Client: The target is a PilZ domain-containing protein from Planctomycetota.

Target sequence: MALFFRRKAIMISFEKRKYKRIDSNTRLELYFDDTLFKAEVINLSLSGICCKTIARYNYLPDKILNFDLFIPINNETYLIKSHGLIVRETYSAGICFLAIYYNGLINDQSKDILKRYIFA

Starting minibinder: MSEEEYERKVELQDEIIRAAARVSRRNPDEEFADEMMEFMDAVVDVDDLDDLEEVLEELEDLL

Backbone model:
């Protein structure tokens, strides 16, 4: 079962995690079918977000979620509006934990904001 | 690479990333999701169309 993935993963993922991930508890707003859900970031990188929310939903495969991410830099708050893919969804004690992937989906301006935040 | 090849590459990478996300959601283990995100990051840097097509086909077989 995993033989192909092992072969391709070995060729592609010889390196450790490509993008630095930092702990953060910044404000995040998620949109599923135009419904707003408030979330809190747990950590993030240039490629993805781990977050938590109390909302529960049945997600269809391939569901793209829109999000507003609020990034504080030097007493200013920058807004990143983008979309991403849910790659993990787990539930614990009434809390939904999401991993959201957005590499290749965020625009250059948003990436620059994230770079300033992560590498500040 | 030609513009047509570049557009096909981006198309394949997007399809692979979406398929990988679907596979990842079926097994919501945290370590597996981290490995899948690392795989997805690596795919963004793959330029060989034959490699991309082979990877997509194998992911689709898992779905």
């Amino acid at each position: 079962m995993a033989l192909f993935f092992r072969r391709k993963a070995i060729m592609i993922s010889f390196e450790k995690r490509k993008y630095k991930r930092i702990d953060s508890n910044t404000r995040l707003e998620l949109y599923f079918d135009d419904t707003l859900f408030k979330a809190e970031v747990i950590n993030l990188s240039l490629s993805g977000i781990c977050c938590k929310t109390i909302a529960r939903y049945n997600y269809l495969p391939d569901k793209i979620l829109n999000f507003d991410l609020f990034i504080p830099i030097n007493n200013e708050t920058y807004l990143i509006k983008s979309h991403g893919l849910i790659v993990r969804e787990t539930y614990s004690a009434g809390i939904c934990f999401l991993a959201i992937y957005y590499n290749g989906l965020i625009n250059d301006q948003s990436k620059d904001i994230l770079k300033r935040y992560i590498f500040a | 690479m030609s513009e047509e090849e570049y557009e096909r590459k981006v198309e394949l990478q997007d399809e692979i990333i979406r398929a990988a996300a679907r596979v990842s959601r079926r097994n919501p283990d945290e370590e597996f999701a981290d490995e899948m995100m690392e795989f997805m990051d690596a795919v963004v840097d793959v330029d060989d169309l034959d490699d991309l097509e082979e990877v997509l086909e194998e992911l689709e077989d898992l779905l």

Consultant: Every structure and binding effect described here is a computational prediction, not a measurement.

Client: The first trial is E38Q. The binder's E38, in helix 2, lies against target R17. What happens?

Consultant: Expected affinity stays about level, so E38 remains. The glutamine rests on target F14 instead. Removing the negative charge is apparently not enough to matter.

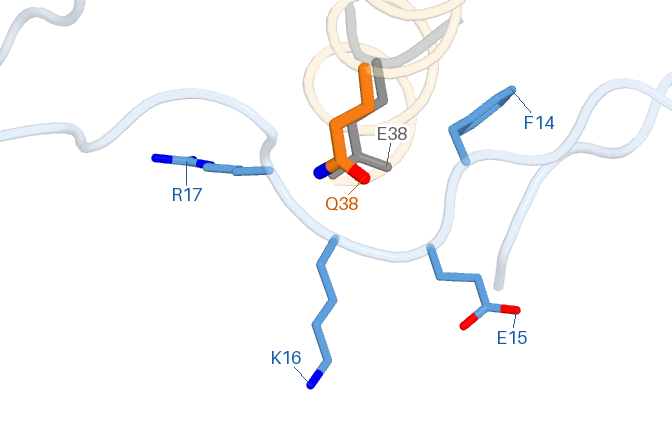
E38Q near target F14 and R17, with the old side chain gray, the new one orange and target residues blue. The close-ups each come from a single predicted structure, whose polar contacts are dashed; the discussion ignores those that don't recur across predictions.

Client: And E38N, replacing that same neighbor of target R17?

Consultant: This swap is expected to help, and it enters the working design. N38 touches both F14 and R17 of the target. Since glutamine also offers an amide, asparagine's shorter reach probably makes the difference.

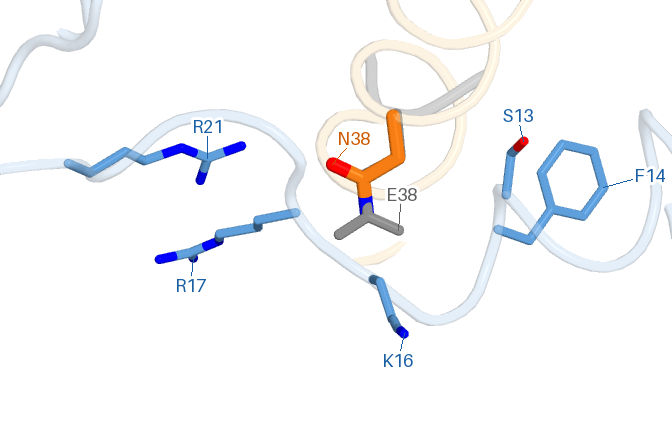
E38N beside target F14, K16 and R17.

Client: Binder F39 sits among target F5, I10 and F14. How does F39M fare?

Consultant: It is about even by the score, and F39 stays. Methionine keeps only the target F14 contact, but a flexible hydrophobic chain seems an adequate substitute.

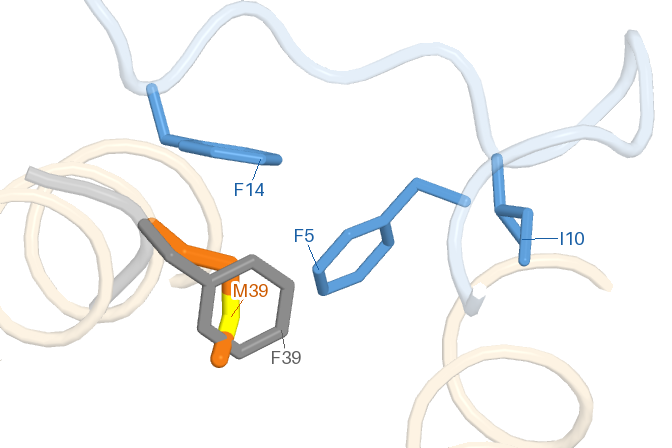
F39M with target F5, I10 and F14.

Client: What about F39I, in the same hydrophobic patch?

Consultant: That is expected to hurt badly and is set aside. The binder can no longer be placed reliably. A stiff, beta-branched side chain may fit poorly in this particular design, but there are no contacts to confirm that.

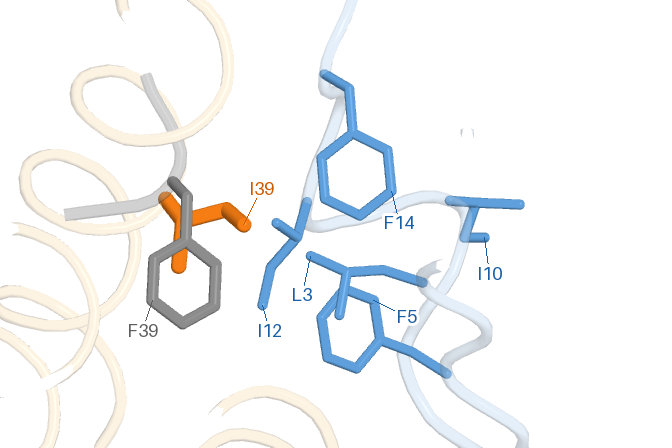
F39I with target L3, F5, I10, I12 and F14.

Client: Next come S24I and M40I together. Both original residues touch target V87. Binder S24 also hydrogen-bonds to its backbone, while M40 lies against target Y101 and makes a backbone hydrogen bond with it.

Consultant: The pair is expected to reduce affinity sharply, so neither is kept. No trustworthy binding arrangement emerges. Isoleucine cannot supply serine's side-chain hydrogen bond and is less pliable than methionine, so either swap could be responsible.

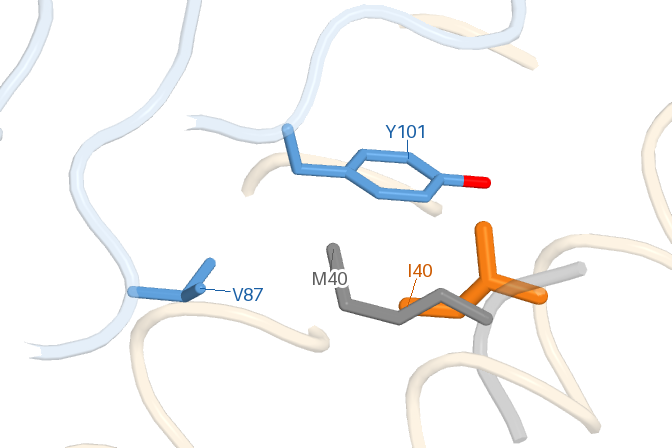
M40I beside target V87 and Y101.

Client: How about E30Q with F32L? Binder E30 leans on target R88, and F32 on target M1.

Consultant: This trial is inferior by the score and is dropped. The binder's placement becomes uncertain. Losing a negative charge near arginine might matter, as might losing the aromatic ring, but the effects cannot be separated.

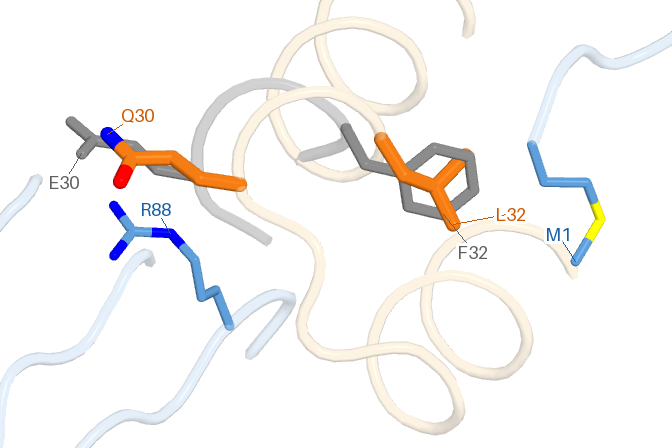
E30Q and F32L with target R88 and M1.

Client: Binder M37 nestles against target V87 and Y101. What does M37L do?

Consultant: It is expected to hurt, so methionine stays. Leucine reaches both partners, but binder A21 loses touch with target L85. Perhaps the branched side chain alters how the helices settle onto the target's strands.

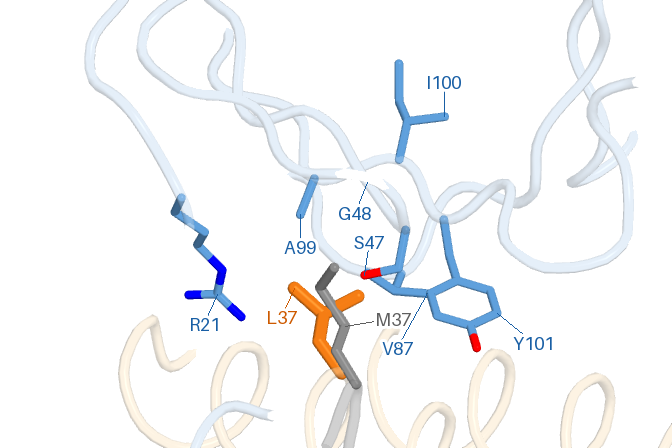
M37L among target S47, G48, V87 and Y101.

Client: And D41E? Binder D41 touches target K18, Y19 and Y101, and hydrogen-bonds with target S47, Y101 and N103.

Consultant: The swap is expected to reduce affinity and is not adopted. Glutamate still meets target K18, Y19 and S47, but the bonds to Y101 and N103 disappear. The charge is unchanged, so the extra length probably disrupts the hydrogen-bond geometry.

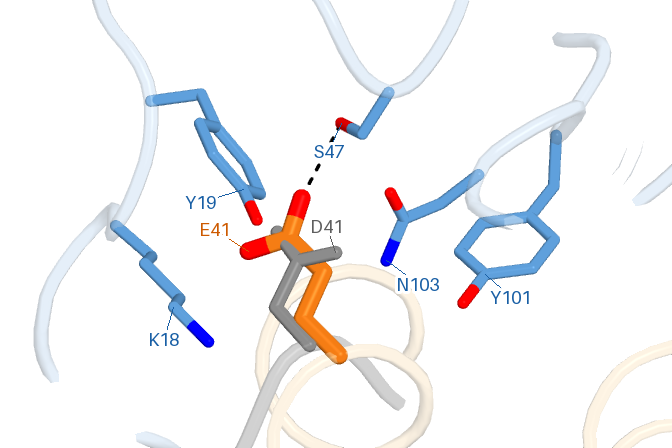
D41E with target K18, Y19, S47, Y101 and N103.

Client: Binder E35 only grazes target F14. What comes of E35D?

Consultant: No real change is predicted, and E35 remains. Aspartate sits more closely against target F14, but an acid presumably gains little from a hydrophobic ring.

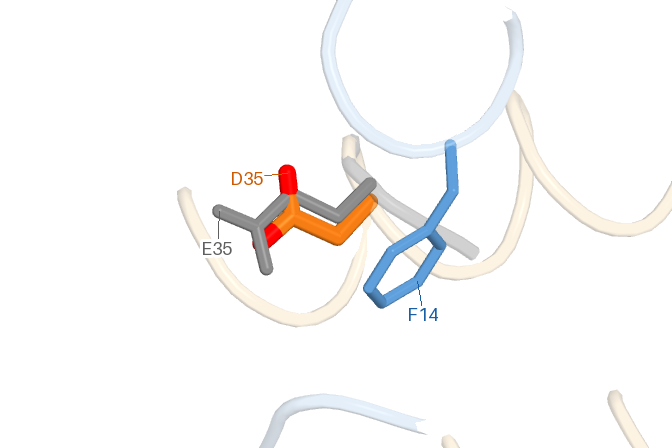
E35D beside target F14.

Client: Then A33S, where the binder's alanine rests against target R88?

Consultant: The result is superior by the score and becomes the working design. Serine keeps that contact and adds a hydrogen bond to R88, the likely source of the gain, with little added bulk. Elsewhere, binder R18 meets target L85 and binder P28 meets target T90, though D41 loses its bond to target S47.

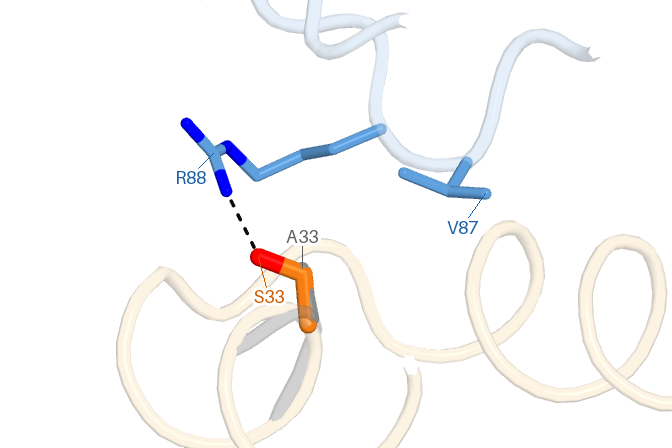
A33S with target V87 and R88.

Client: With binder R18 now lying on target L85, what does R18F bring?

Consultant: Predicted affinity hardly moves, so R18 stays. Phenylalanine covers target I64 as well as L85. The added contact brings no evident benefit, perhaps because arginine's long stem already gives enough cover.

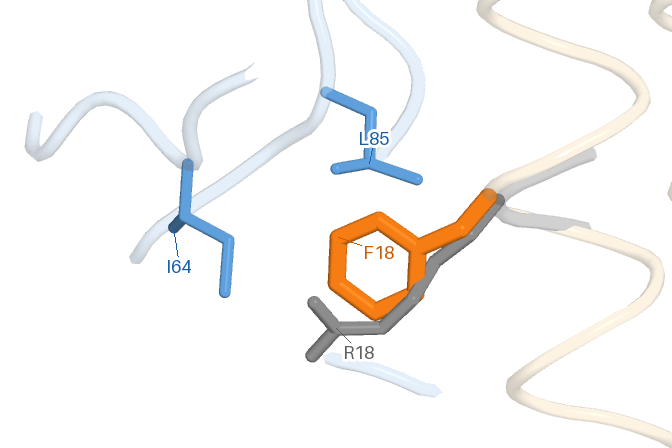
R18F against target I64 and L85.

Client: Binder N38 now hydrogen-bonds to the backbone of target F14. What about N38Y?

Consultant: Tyrosine is expected to hurt, and N38 is retained. The ring spreads along target E15, K16, R17 and K18, and Y38 hydrogen-bonds to E15, but the F14 backbone bond is gone. This loop seems to prefer a compact backbone partner to broader contact.

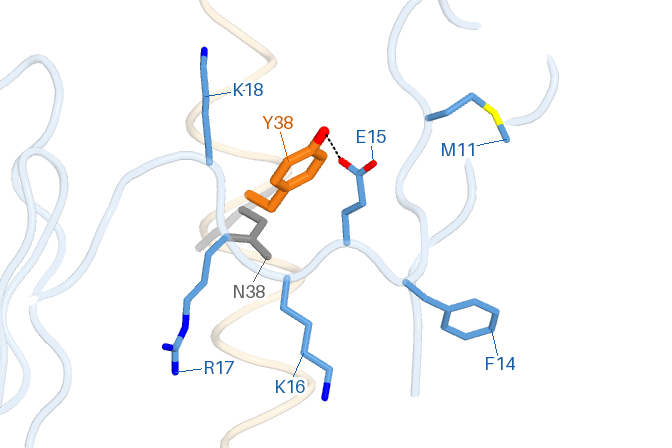
N38Y along target F14, E15, K16, R17 and K18.

Client: The next trial combines I17Y and F39I. Binder I17 currently touches target L85, and F39 touches target L3, F5, I12 and F14.

Consultant: Together they are expected to enhance affinity, and both join the working design. Y17 lies across target Y101, G104 and L105, while I39 holds target L3, I12 and F14. Binder E30 gains a salt bridge to target R17, although D41 gives up its hydrogen bonds with target Y101.

The tyrosine's broad surface may contribute, but I17Y is never tried alone, and the earlier F39I trial lacks S33. Neither swap can take the credit, and isoleucine's fit at 39 evidently depends on its surroundings.

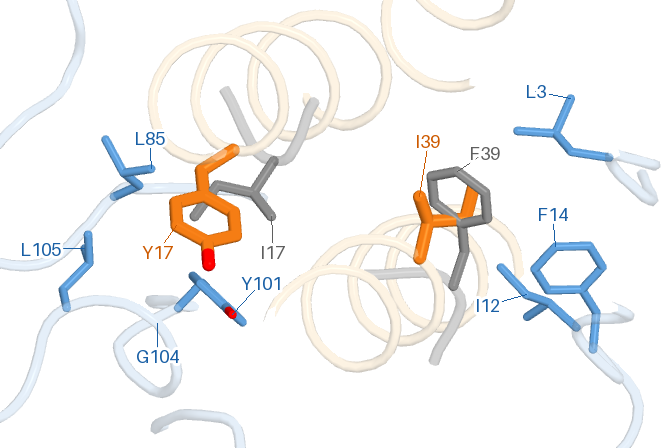
I17Y and F39I with target L3, I12, F14, Y101, G104 and L105.

Client: Binder V44 just brushes target Y101, N103, G104 and K111. How does V44D turn out?

Consultant: It is far inferior by the score, so valine stays. Aspartate only skims target N103 and G104, and the binder shifts. D41 regains its bonds with target Y101, but Y17 leaves target L105, P28 leaves target R88, and E30 loses its salt bridge to target R17. A charge with no good partner may be costly enough here to displace the binder.

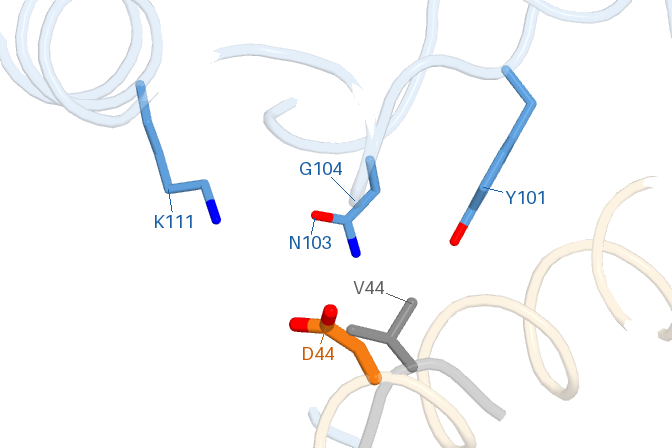
V44D near target Y101, N103, G104 and K111.

Client: And V44D, at that same light contact, together with D51E? Binder D51, in helix 3, lies against target K8 and I10.

Consultant: A large loss of affinity is expected, and neither swap carries forward. D44 makes glancing contact with target K18, Y19 and N103, and E51 scarcely reaches target A9. Binder Y17 also loses target G104 and L105. V44D alone could account for the outcome, so the effect of D51E is unclear.

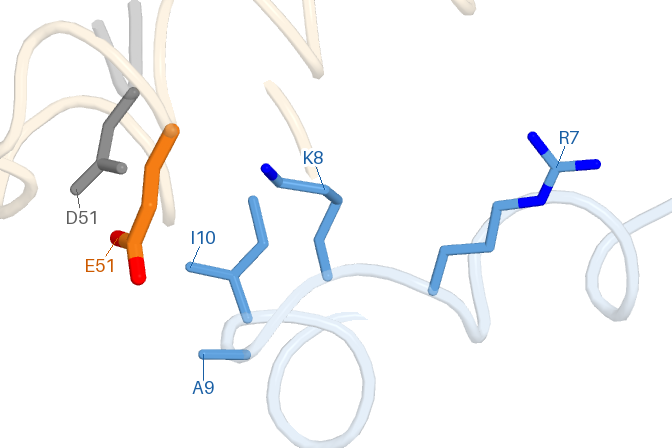
D51E near target R7, K8, A9 and I10.

Client: What about R18M with V55A? Binder R18 forms a salt bridge with target D62 and touches L85, while binder V55 rests on target F5.

Consultant: They are expected to hurt greatly, leaving the working design unchanged. Methionine contacts target I64 and L85 without the salt bridge, alanine finds no lasting partner, and binder Y17 loses target Y101 and G104. The earlier tolerance of R18F casts some suspicion on V55A, but that comes from a different background and neither swap is isolated.

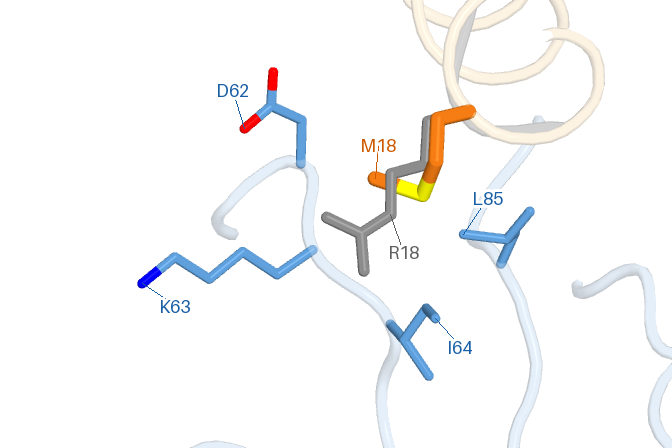
R18M with target D62, K63, I64 and L85.

Client: Which design comes out best overall?

Consultant: The one carrying I17Y, A33S, E38N and F39I, which is far superior to the start by the score and has a confidently predicted interface.

Final sequence: MSEEEYERKVELQDEIYRAAARVSRRNPDEEFSDEMMNIMDAVVDVDDLDDLEEVLEELEDLL

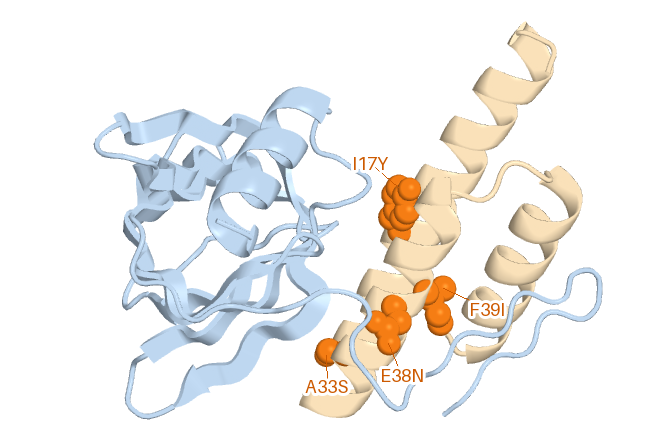
The final complex, with the target pale blue, the binder pale orange and the side chains that differ from the start as orange spheres.

Client: So what does this target want from a binder?

Consultant: The predictions favor hydrophobic cover on its strands, edged with well-fitted hydrogen bonds. Binder M37 and M40 cover target V87 and Y101, with methionine preferred to leucine at 37, and aromatic Y17 extends the cover to target L105. Binder S24 and R25 bond to the backbone of target V87 and I86.

Short polar side chains are favored at three binder positions: serine at 33 for target R88, asparagine at 38 for the backbone of the loop from target S13 to K18, and aspartate at 41 for target S47 and N103. Binder acids E30 and D34 pair with target R17 and R21. The target's N-terminal stretch takes hydrophobic partners, with V55 on its F5 and position 39 on its F14, though the best shape at 39 depends on context.

The predictions argue against a bulky ring at 38, a longer acid at 41 and especially aspartate at 44, where valine is favored despite its light contact. They also disfavor S24I with M40I, E30Q with F32L, and R18M with V55A, each judged only as a pair.